# Designing an antibody Fv against an Aureispira T9SS sorting domain protein

The target is a T9SS type A sorting domain-containing protein from unclassified Aureispira, possibly one domain of it: MMDLSYELPEGLEKGQLVVTSTTGARMTQVALRNNVGQLTLNTKEWVSGIYFATLFCEGQEAKVFKIVIQK

The starting Fv, numbered sequentially along each chain: VH: EVQLEESGPELVRPGTSVKISCKASGYTFTNAFTGWVKQRPGHGFEWIGDIFPGDGFTTNNEKFRGKAILTADTSSSTAYMQLSSLTSEDSAVYFCAREPGDSPPGGYWGQGTSVTVSS VL: DIVLTQAAFSNPVTLGASASISCRSSKSVARGYGIIFLYWYLQKPGQSPQLLIYQASNRASGAPDRFSGSGSGTDFTLRISRVEAEDVGVYYCAQDYYQPATFGGGTKLEIK

A model of the two together, with the target as the first chain:
């Protein structure tokens, strides 16, 4: 399990968080319905490696984060 | 081997509903999105939506809001799409598909389910 | 929605010749972290689409080695080095970075 804190840009109330592997697989996708919040990702089945979490707001890529999984 | 097997052809009347199944094998069904795609004769492909069976999360193309409902049964590794309020515009071949980047890598599509809506 | 634009062939293709198919995306699907969310499919008559190329340039398992893909950003090309009779069908590019996933309109390959 992995806990993430997030903040949407400039008062936006909606977003999507998409996590992809290095092969382009979507590992998960979460609707974000608050300007600021926390969420928990179930990473039990994820292999060790690098993943990219992309925040989409209003259909645009807003931010990209690198996630490192070590098991 | 990764396989997606769809249910058989449907001939249905306008105003009814139909439910198409897509049985997955050869990979962990709950770890990958299952997508649904529409193809009409002489038209290209339209992405309908996706489901992540691990938690039931769905996305839908706005064009299909209210038309298509996506569900999954993890015990049978089967995804479902229900089409409602059928009209002749819903006559098409419908495919389920797994994303190419999932494990193991590769493009895997069902064989297609023909839906014909006629009076 | 992201629009993928494919040009048609001007003329039927000659057996054994090379062919190129273009796909232009209305928005970049190439990411700075090294992933390009652009795919090529072939749909032969009466069949499901078959993946030829993923991530713009990687040949899918089972795709003949005469198929290659290139491009980045918004401009992508599928190349067939020696066209064979079995290559007849409609070629589609697709992207799945921006939702909804979208497909190009298709490029029909016919052999004279």
């Amino acid at each position: 399990m992995m806990d993430l804190s997030y903040e949407l840009p400039e008062g936006l109330e909606k977003g999507q968080l998409v996590v992809t592997s290095t092969t382009g697989a979507r590992m998960t996708q979460v609707a974000l319905r608050n300007n600021v919040g926390q969420l928990t990702l179930n990473t039990k089945e994820w292999v060790s490696g690098i993943y990219f979490a992309t925040l989409f707001c209003e259909g645009q890529e807003a931010k990209v984060f690198k996630i490192v999984i070590q098991k | 081997e990764v396989q997606l097997e769809e249910s058989g052809p449907e001939l249905v009347r306008p105003g009814t509903s139909v439910k198409i199944s897509c049985k997955a094998s050869g990979y962990t069904f709950t770890n990958a999105f299952t997508g649904w795609v529409k193809q009409r004769p002489g038209h290209g492909f339209e992405w309908i939506g996706d489901i992540f069976p691990g938690d039931g999360f769905t996305t839908n193309n706005e064009k299909f809001r209210g038309k298509a409902i996506l569900t999954a049964d993890t015990s049978s590794s089967t995804a479902y799409m229900q089409l409602s309020s059928l009209t002749s515009e819903d006559s098409a071949v419908y495919f389920c598909a797994r994303e190419p980047g999932d494990s193991p890598p590769g493009g895997y599509w069902g064989q297609g389910t023909s839906v014909t809506v006629s009076s | 929605d992201i629009v993928l634009t494919q040009a048609a062939f001007s003329n039927p293709v000659t057996l054994g010749a090379s062919a190129s198919i273009s796909c232009r995306s209305s928005k970049s699907v190439a990411r700075g972290y090294g992933i390009i969310f652009l795919y090529w499919y072939l749909q032969k008559p009466g069949q499901s689409p078959q993946l030829l190329i993923y991530q713009a340039s990687n040949r899918a398992s089972g795709a003949p080695d005469r198929f290659s893909g290139s491009g980045s950003g918004t401009d992508f090309t599928l190349r067939i080095s020696r066209v064979e009779a079995e290559d007849v069908g409609v070629y589609y590019c697709a992207q799945d970075y921006y939702q909804p996933a979208t497909f190009g309109g298709g490029t029909k390959l016919e052999i004279k």

All structures and outcomes here are computed rather than measured, with each effect judged by comparing predicted interfaces.

## VH and the target's Arg26 stretch

What happens when VH F33Y is paired with VL Y97I? VH Phe33 rests against target Arg26, Thr28 and Gln29, while VL Tyr97 meets target Phe56 and hydrogen-bonds to Glu61. Predicted affinity decreases sharply. The variant cannot be placed reliably, and either replacement could be responsible.

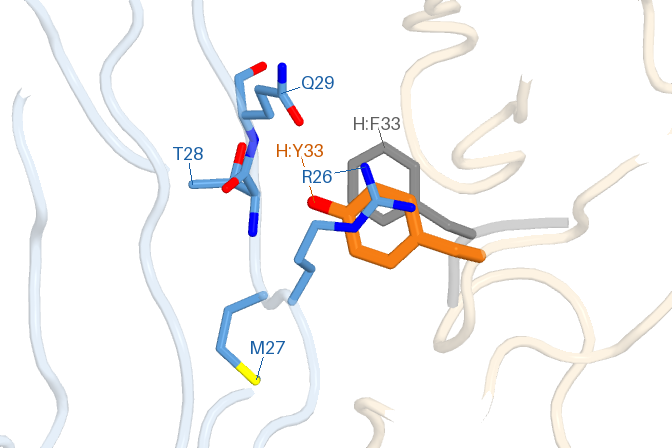
VH F33Y overlaid on the earlier pose near target Arg26 to Gln29, with the old side chain gray, the new one orange and target residues blue. In every panel, a dashed line is a polar contact in that particular model; some don't hold up in repeat predictions, and the text doesn't count them.

Can isoleucine stand in for the ring that lies against target Met27, as in VH F52I? The variant scores far below the starting design. Its position on the target becomes uncertain, suggesting that a branched side chain cannot reproduce the support of the flat ring.

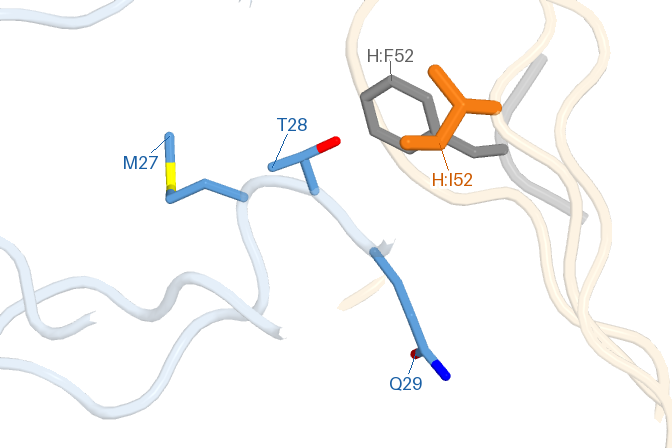
VH F52I beside target Met27, Thr28 and Gln29.

What does VH E99S do? Glu99 engages target Arg26 through a salt bridge, a backbone hydrogen bond and side-chain packing. Predicted affinity increases, and this variant becomes the current lead. Ser99 merely grazes target Gly24, so the contacts do not explain the gain.

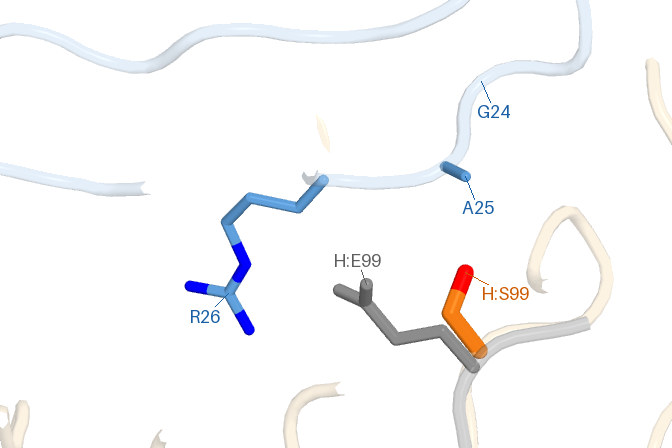
VH E99S near target Gly24, Ala25 and Arg26.

How does VH F33Y fare alongside VH D102N? Phe33 now leans on target Arg26 and Thr28, and Asp102 brushes Ala25 and Arg26. The pair is far inferior by the score. Tyr33 keeps the packing and adds a hydrogen bond to the target's Gln29 backbone, Asn102 skims Ala25, and VL Arg31 loses its salt bridge to target Glu61. Both variants containing Tyr33 have fallen, so its hydroxyl may fit poorly, though neither isolates it.

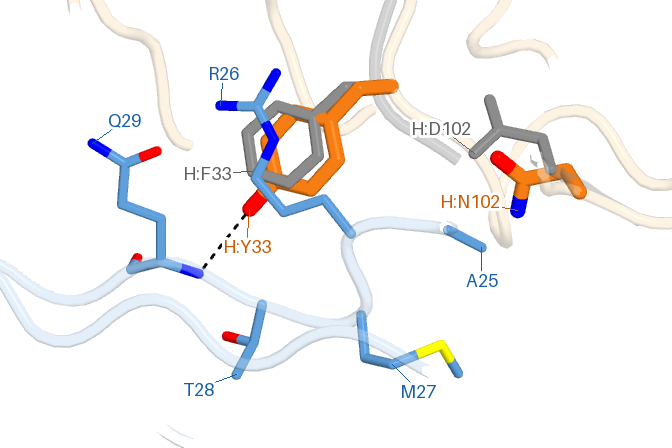
VH F33Y and D102N along target Ala25 to Gln29.

## Around target Phe52 and Gln29

Does the side chain removed by VL Y33G matter? Tyr33 lies against target Phe52 and Val64. Without it, predicted affinity drops steeply. Gly33 makes no lasting contact, and VL Arg31 trades its salt bridge with target Glu61 for contact with Val64. The ring probably covers a hydrophobic patch that glycine leaves bare.

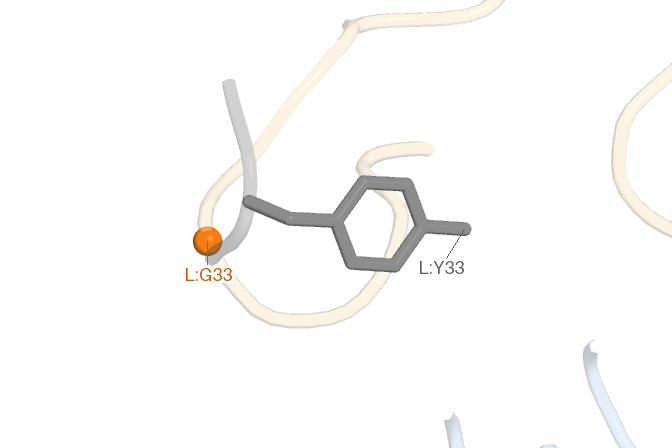
VL Y33G, with the earlier binder overlaid on the new pose and no target residue close enough to draw.

What comes of combining VH F57Y, VH S99E and VL Q99E? VH Phe57 sits against target Gln29 and Val30, VH Ser99 grazes Gly24, and VL Gln99 hydrogen-bonds to Gln29. The combination scores far below the current lead. No dependable complex emerges, so this trial cannot separate the effect of the hydroxyl from that of the added charges.

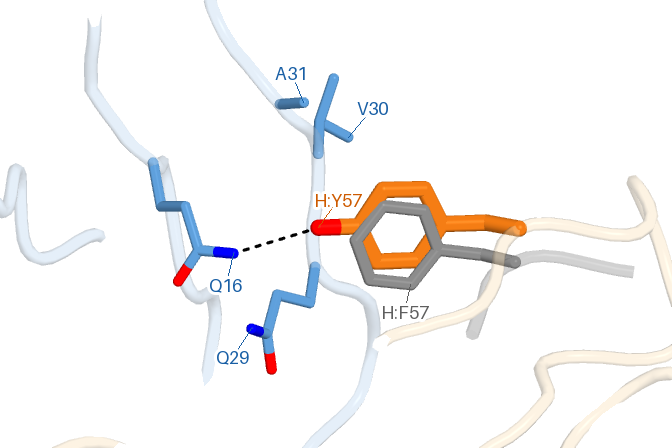
VH F57Y near target Gln16, Gln29, Val30 and Ala31.

Is a small polar residue suitable where VL Ile35 nestles against target Thr22 and Phe52? With VL I35S, predicted affinity decreases greatly. The binding arrangement is no longer well defined, probably because serine lacks the nonpolar bulk to fill this space.

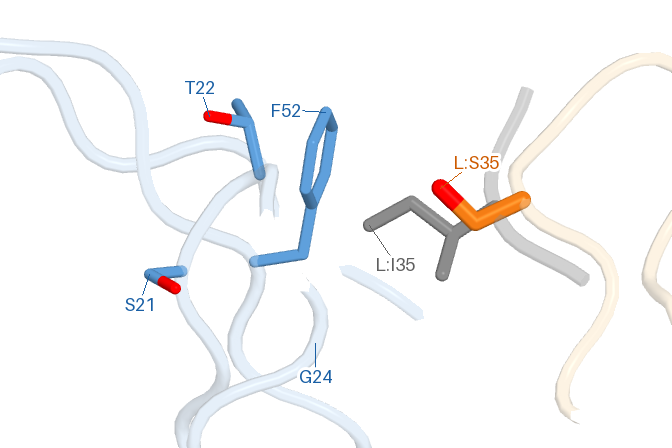
VL I35S overlaid on the earlier pose near target Ser21, Thr22, Gly24 and Phe52.

## The surface around target Phe56 and Glu61

What follows from VH P100H together with VL R31N? VH Pro100 has no persistent target contact, while VL Arg31 forms a salt bridge with target Glu61. This variant is superior by the score and takes over as the current lead, keeping VH Ser99. His100 lightly touches target Ala25, and Asn31 skims Phe52, Glu61 and Val64. VL Tyr97 gains packing against target Thr54 and Glu61, and VL Gln55 gains a hydrogen bond to the Thr22 backbone. Better seating of these neighbours may outweigh the lost salt bridge, but neither replacement can take the credit alone.

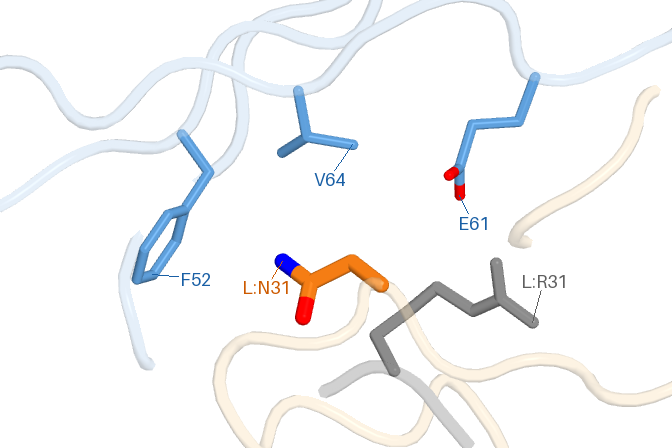
VL R31N beside target Phe52, Glu61 and Val64.

How does the interface respond to VH F57H, VL F37Q and VL Y98I? The original rings contact the target at Gln29 (Phe57), Thr20 and Gly24 (Phe37), and Phe56 (Tyr98). The score falls a long way. His57 hydrogen-bonds to the target's Gln29 backbone, but Gln37 and Ile98 make only glancing contacts, and VL Ile35 loses target Thr22. Reduced aromatic packing is a plausible cause.

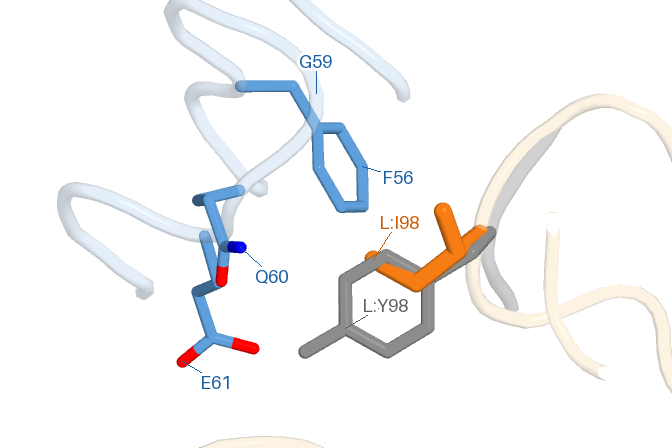
VL Y98I near target Phe56, Gly59, Gln60 and Glu61.

What about VH S99L with VL N31H and VL Y97V? Ser99 brushes target Ala25 and Arg26, and Asn31 skims Phe52, Glu61 and Val64. Tyr97 spans target Thr54, Phe56 and Glu61, hydrogen-bonding to the last. Predicted affinity decreases heavily, and the pose becomes unreliable. Valine, like isoleucine earlier, lacks tyrosine's reach and hydroxyl, although both trials include other replacements.

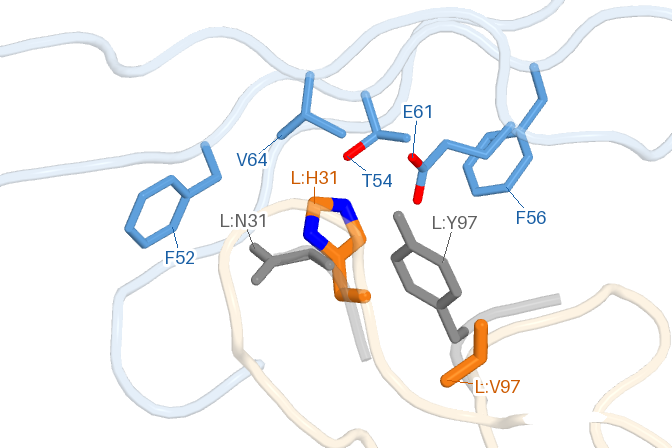
VL N31H and Y97V overlaid on the earlier pose near target Phe52, Thr54, Phe56, Glu61 and Val64.

## CDR-H3 and the target's Thr20 to Arg26 segment

Does VH G107Y make a difference at a position with no stable target contact? The variant scores about level with the current lead, which stays. Tyr107 does not engage the target either, which likely explains the indifference, and the loss of contact between VH Asn31 and target Glu45 has no evident cost.

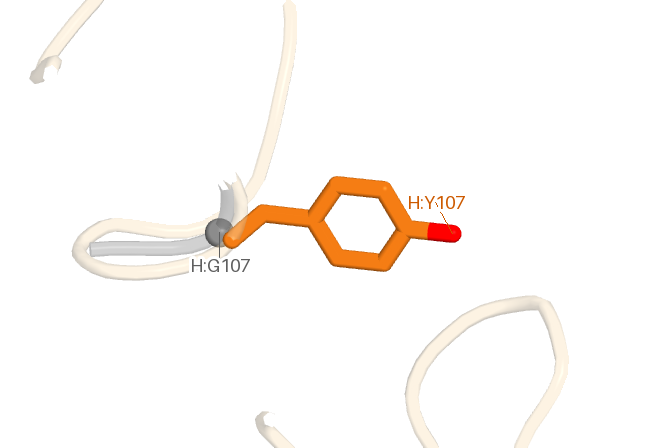
VH G107Y, with no target residue close enough to draw.

Can leucine do the job of the ring lying over target Thr20 and Gly24? VL F37L proves far inferior by the score. Leu37 only just reaches Gly24, VL Ile35 loses target Thr22, and VL Gln55 loses its hydrogen bond to the Thr23 backbone. Glycine leaves the backbone exposed, and a flat ring probably fits that surface better than leucine or glutamine.

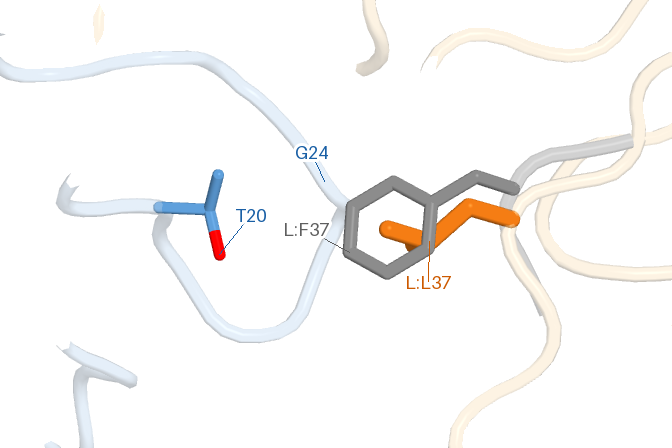
VL F37L beside target Thr20 and Gly24.

What is the effect of VH D50T plus VL N31Q? Asp50 forms a salt bridge with target Arg26, while Asn31 sits loosely by Phe52, Glu61 and Val64. The pair lands far below the current lead. The complex cannot be modelled with certainty. Removing Arg26's acidic partner is the likelier cause, though the longer glutamine may contribute.

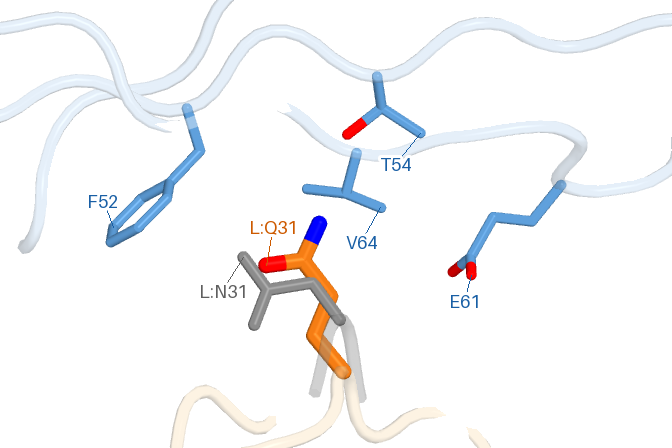
VL N31Q overlaid on the earlier pose near target Phe52, Thr54, Glu61 and Val64.

How do VH D102F, VL F37Y and VL Q55T work together? Asp102 grazes target Val47, Phe37 covers Thr20 and Gly24, and Gln55 contacts Thr23 and hydrogen-bonds to the Thr22 and Thr23 backbone. Predicted affinity is essentially unchanged, and the current lead is kept. Phe102 settles against target Ala25 and Met27, Tyr37 retains its packing and adds a hydrogen bond to Thr20, and Thr55 touches Thr23 without the backbone bonds. Gains and losses may cancel.

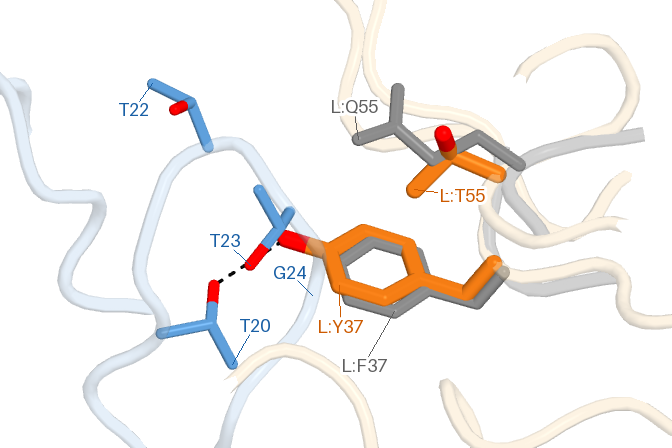
VL Q55T and F37Y near target Thr20, Thr22, Thr23 and Gly24.

Where do VH S99E, VH G107Y and VL Q99E take the design? VH Ser99 brushes target Ala25 and Arg26, VH Gly107 has no steady partner, and VL Gln99 hydrogen-bonds to target Gln29. The variant scores above the current lead and replaces it. VH Glu99 restores the salt bridge to target Arg26, and VH His100 now rests on Thr23, hydrogen-bonding to its side chain and backbone. VL Glu99 only grazes target Gln29, and Tyr107 stays clear of the target. Serine outscored glutamate at VH 99 earlier, so the salt bridge's value may depend on neighbours such as His100. Both glutamates also appeared in the variant that fell with VH F57Y, casting suspicion on that tyrosine, although the background differed.

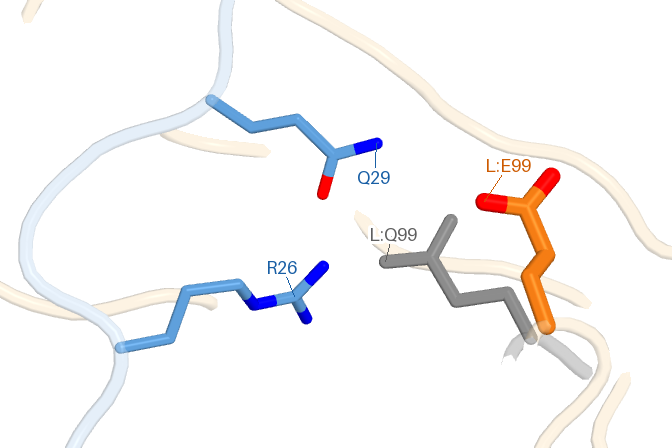
VL Q99E near target Arg26 and Gln29.

## What the target wants

This last variant is the best overall, scoring far above the start with a confidently predicted interface. It carries VH P100H and G107Y and VL R31N and Q99E, with VH 99 back at glutamate.

Its sequence: VH: EVQLEESGPELVRPGTSVKISCKASGYTFTNAFTGWVKQRPGHGFEWIGDIFPGDGFTTNNEKFRGKAILTADTSSSTAYMQLSSLTSEDSAVYFCAREHGDSPPGYYWGQGTSVTVSS VL: DIVLTQAAFSNPVTLGASASISCRSSKSVANGYGIIFLYWYLQKPGQSPQLLIYQASNRASGAPDRFSGSGSGTDFTLRISRVEAEDVGVYYCAQDYYEPATFGGGTKLEIK

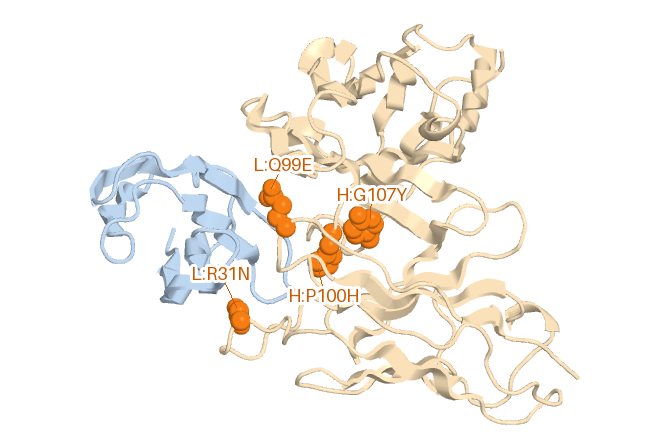
The final complex, with the target pale blue, the binder pale orange and side chains that differ from the start as orange spheres.

The predictions most clearly favor shape-matched packing: tyrosine at VL 33 against target Phe52 and Val64, isoleucine at VL 35 against Thr22 and Phe52, and an aromatic ring at VL 37 over Thr20 and Gly24. They also favor phenylalanine at VH 52, though its contact with target Met27 is not evident in the final model.

With less certainty, because these replacements came in groups, they favor VL Tyr97 and Tyr98 against target Phe56, and VH Phe33 and Phe57 along Arg26 to Ala31. The preferred polar arrangement has VH Asp50 at target Arg26 and VH His100 hydrogen-bonding to Thr23. The salt bridges from VH 99 and VL 31 appear negotiable.

Avoid swapping interface rings for aliphatic residues or glycine, or making VL 35 small and polar. Be wary of tyrosine at VH 33 or 57, and do not assume that an extra hydrogen bond will raise predicted affinity.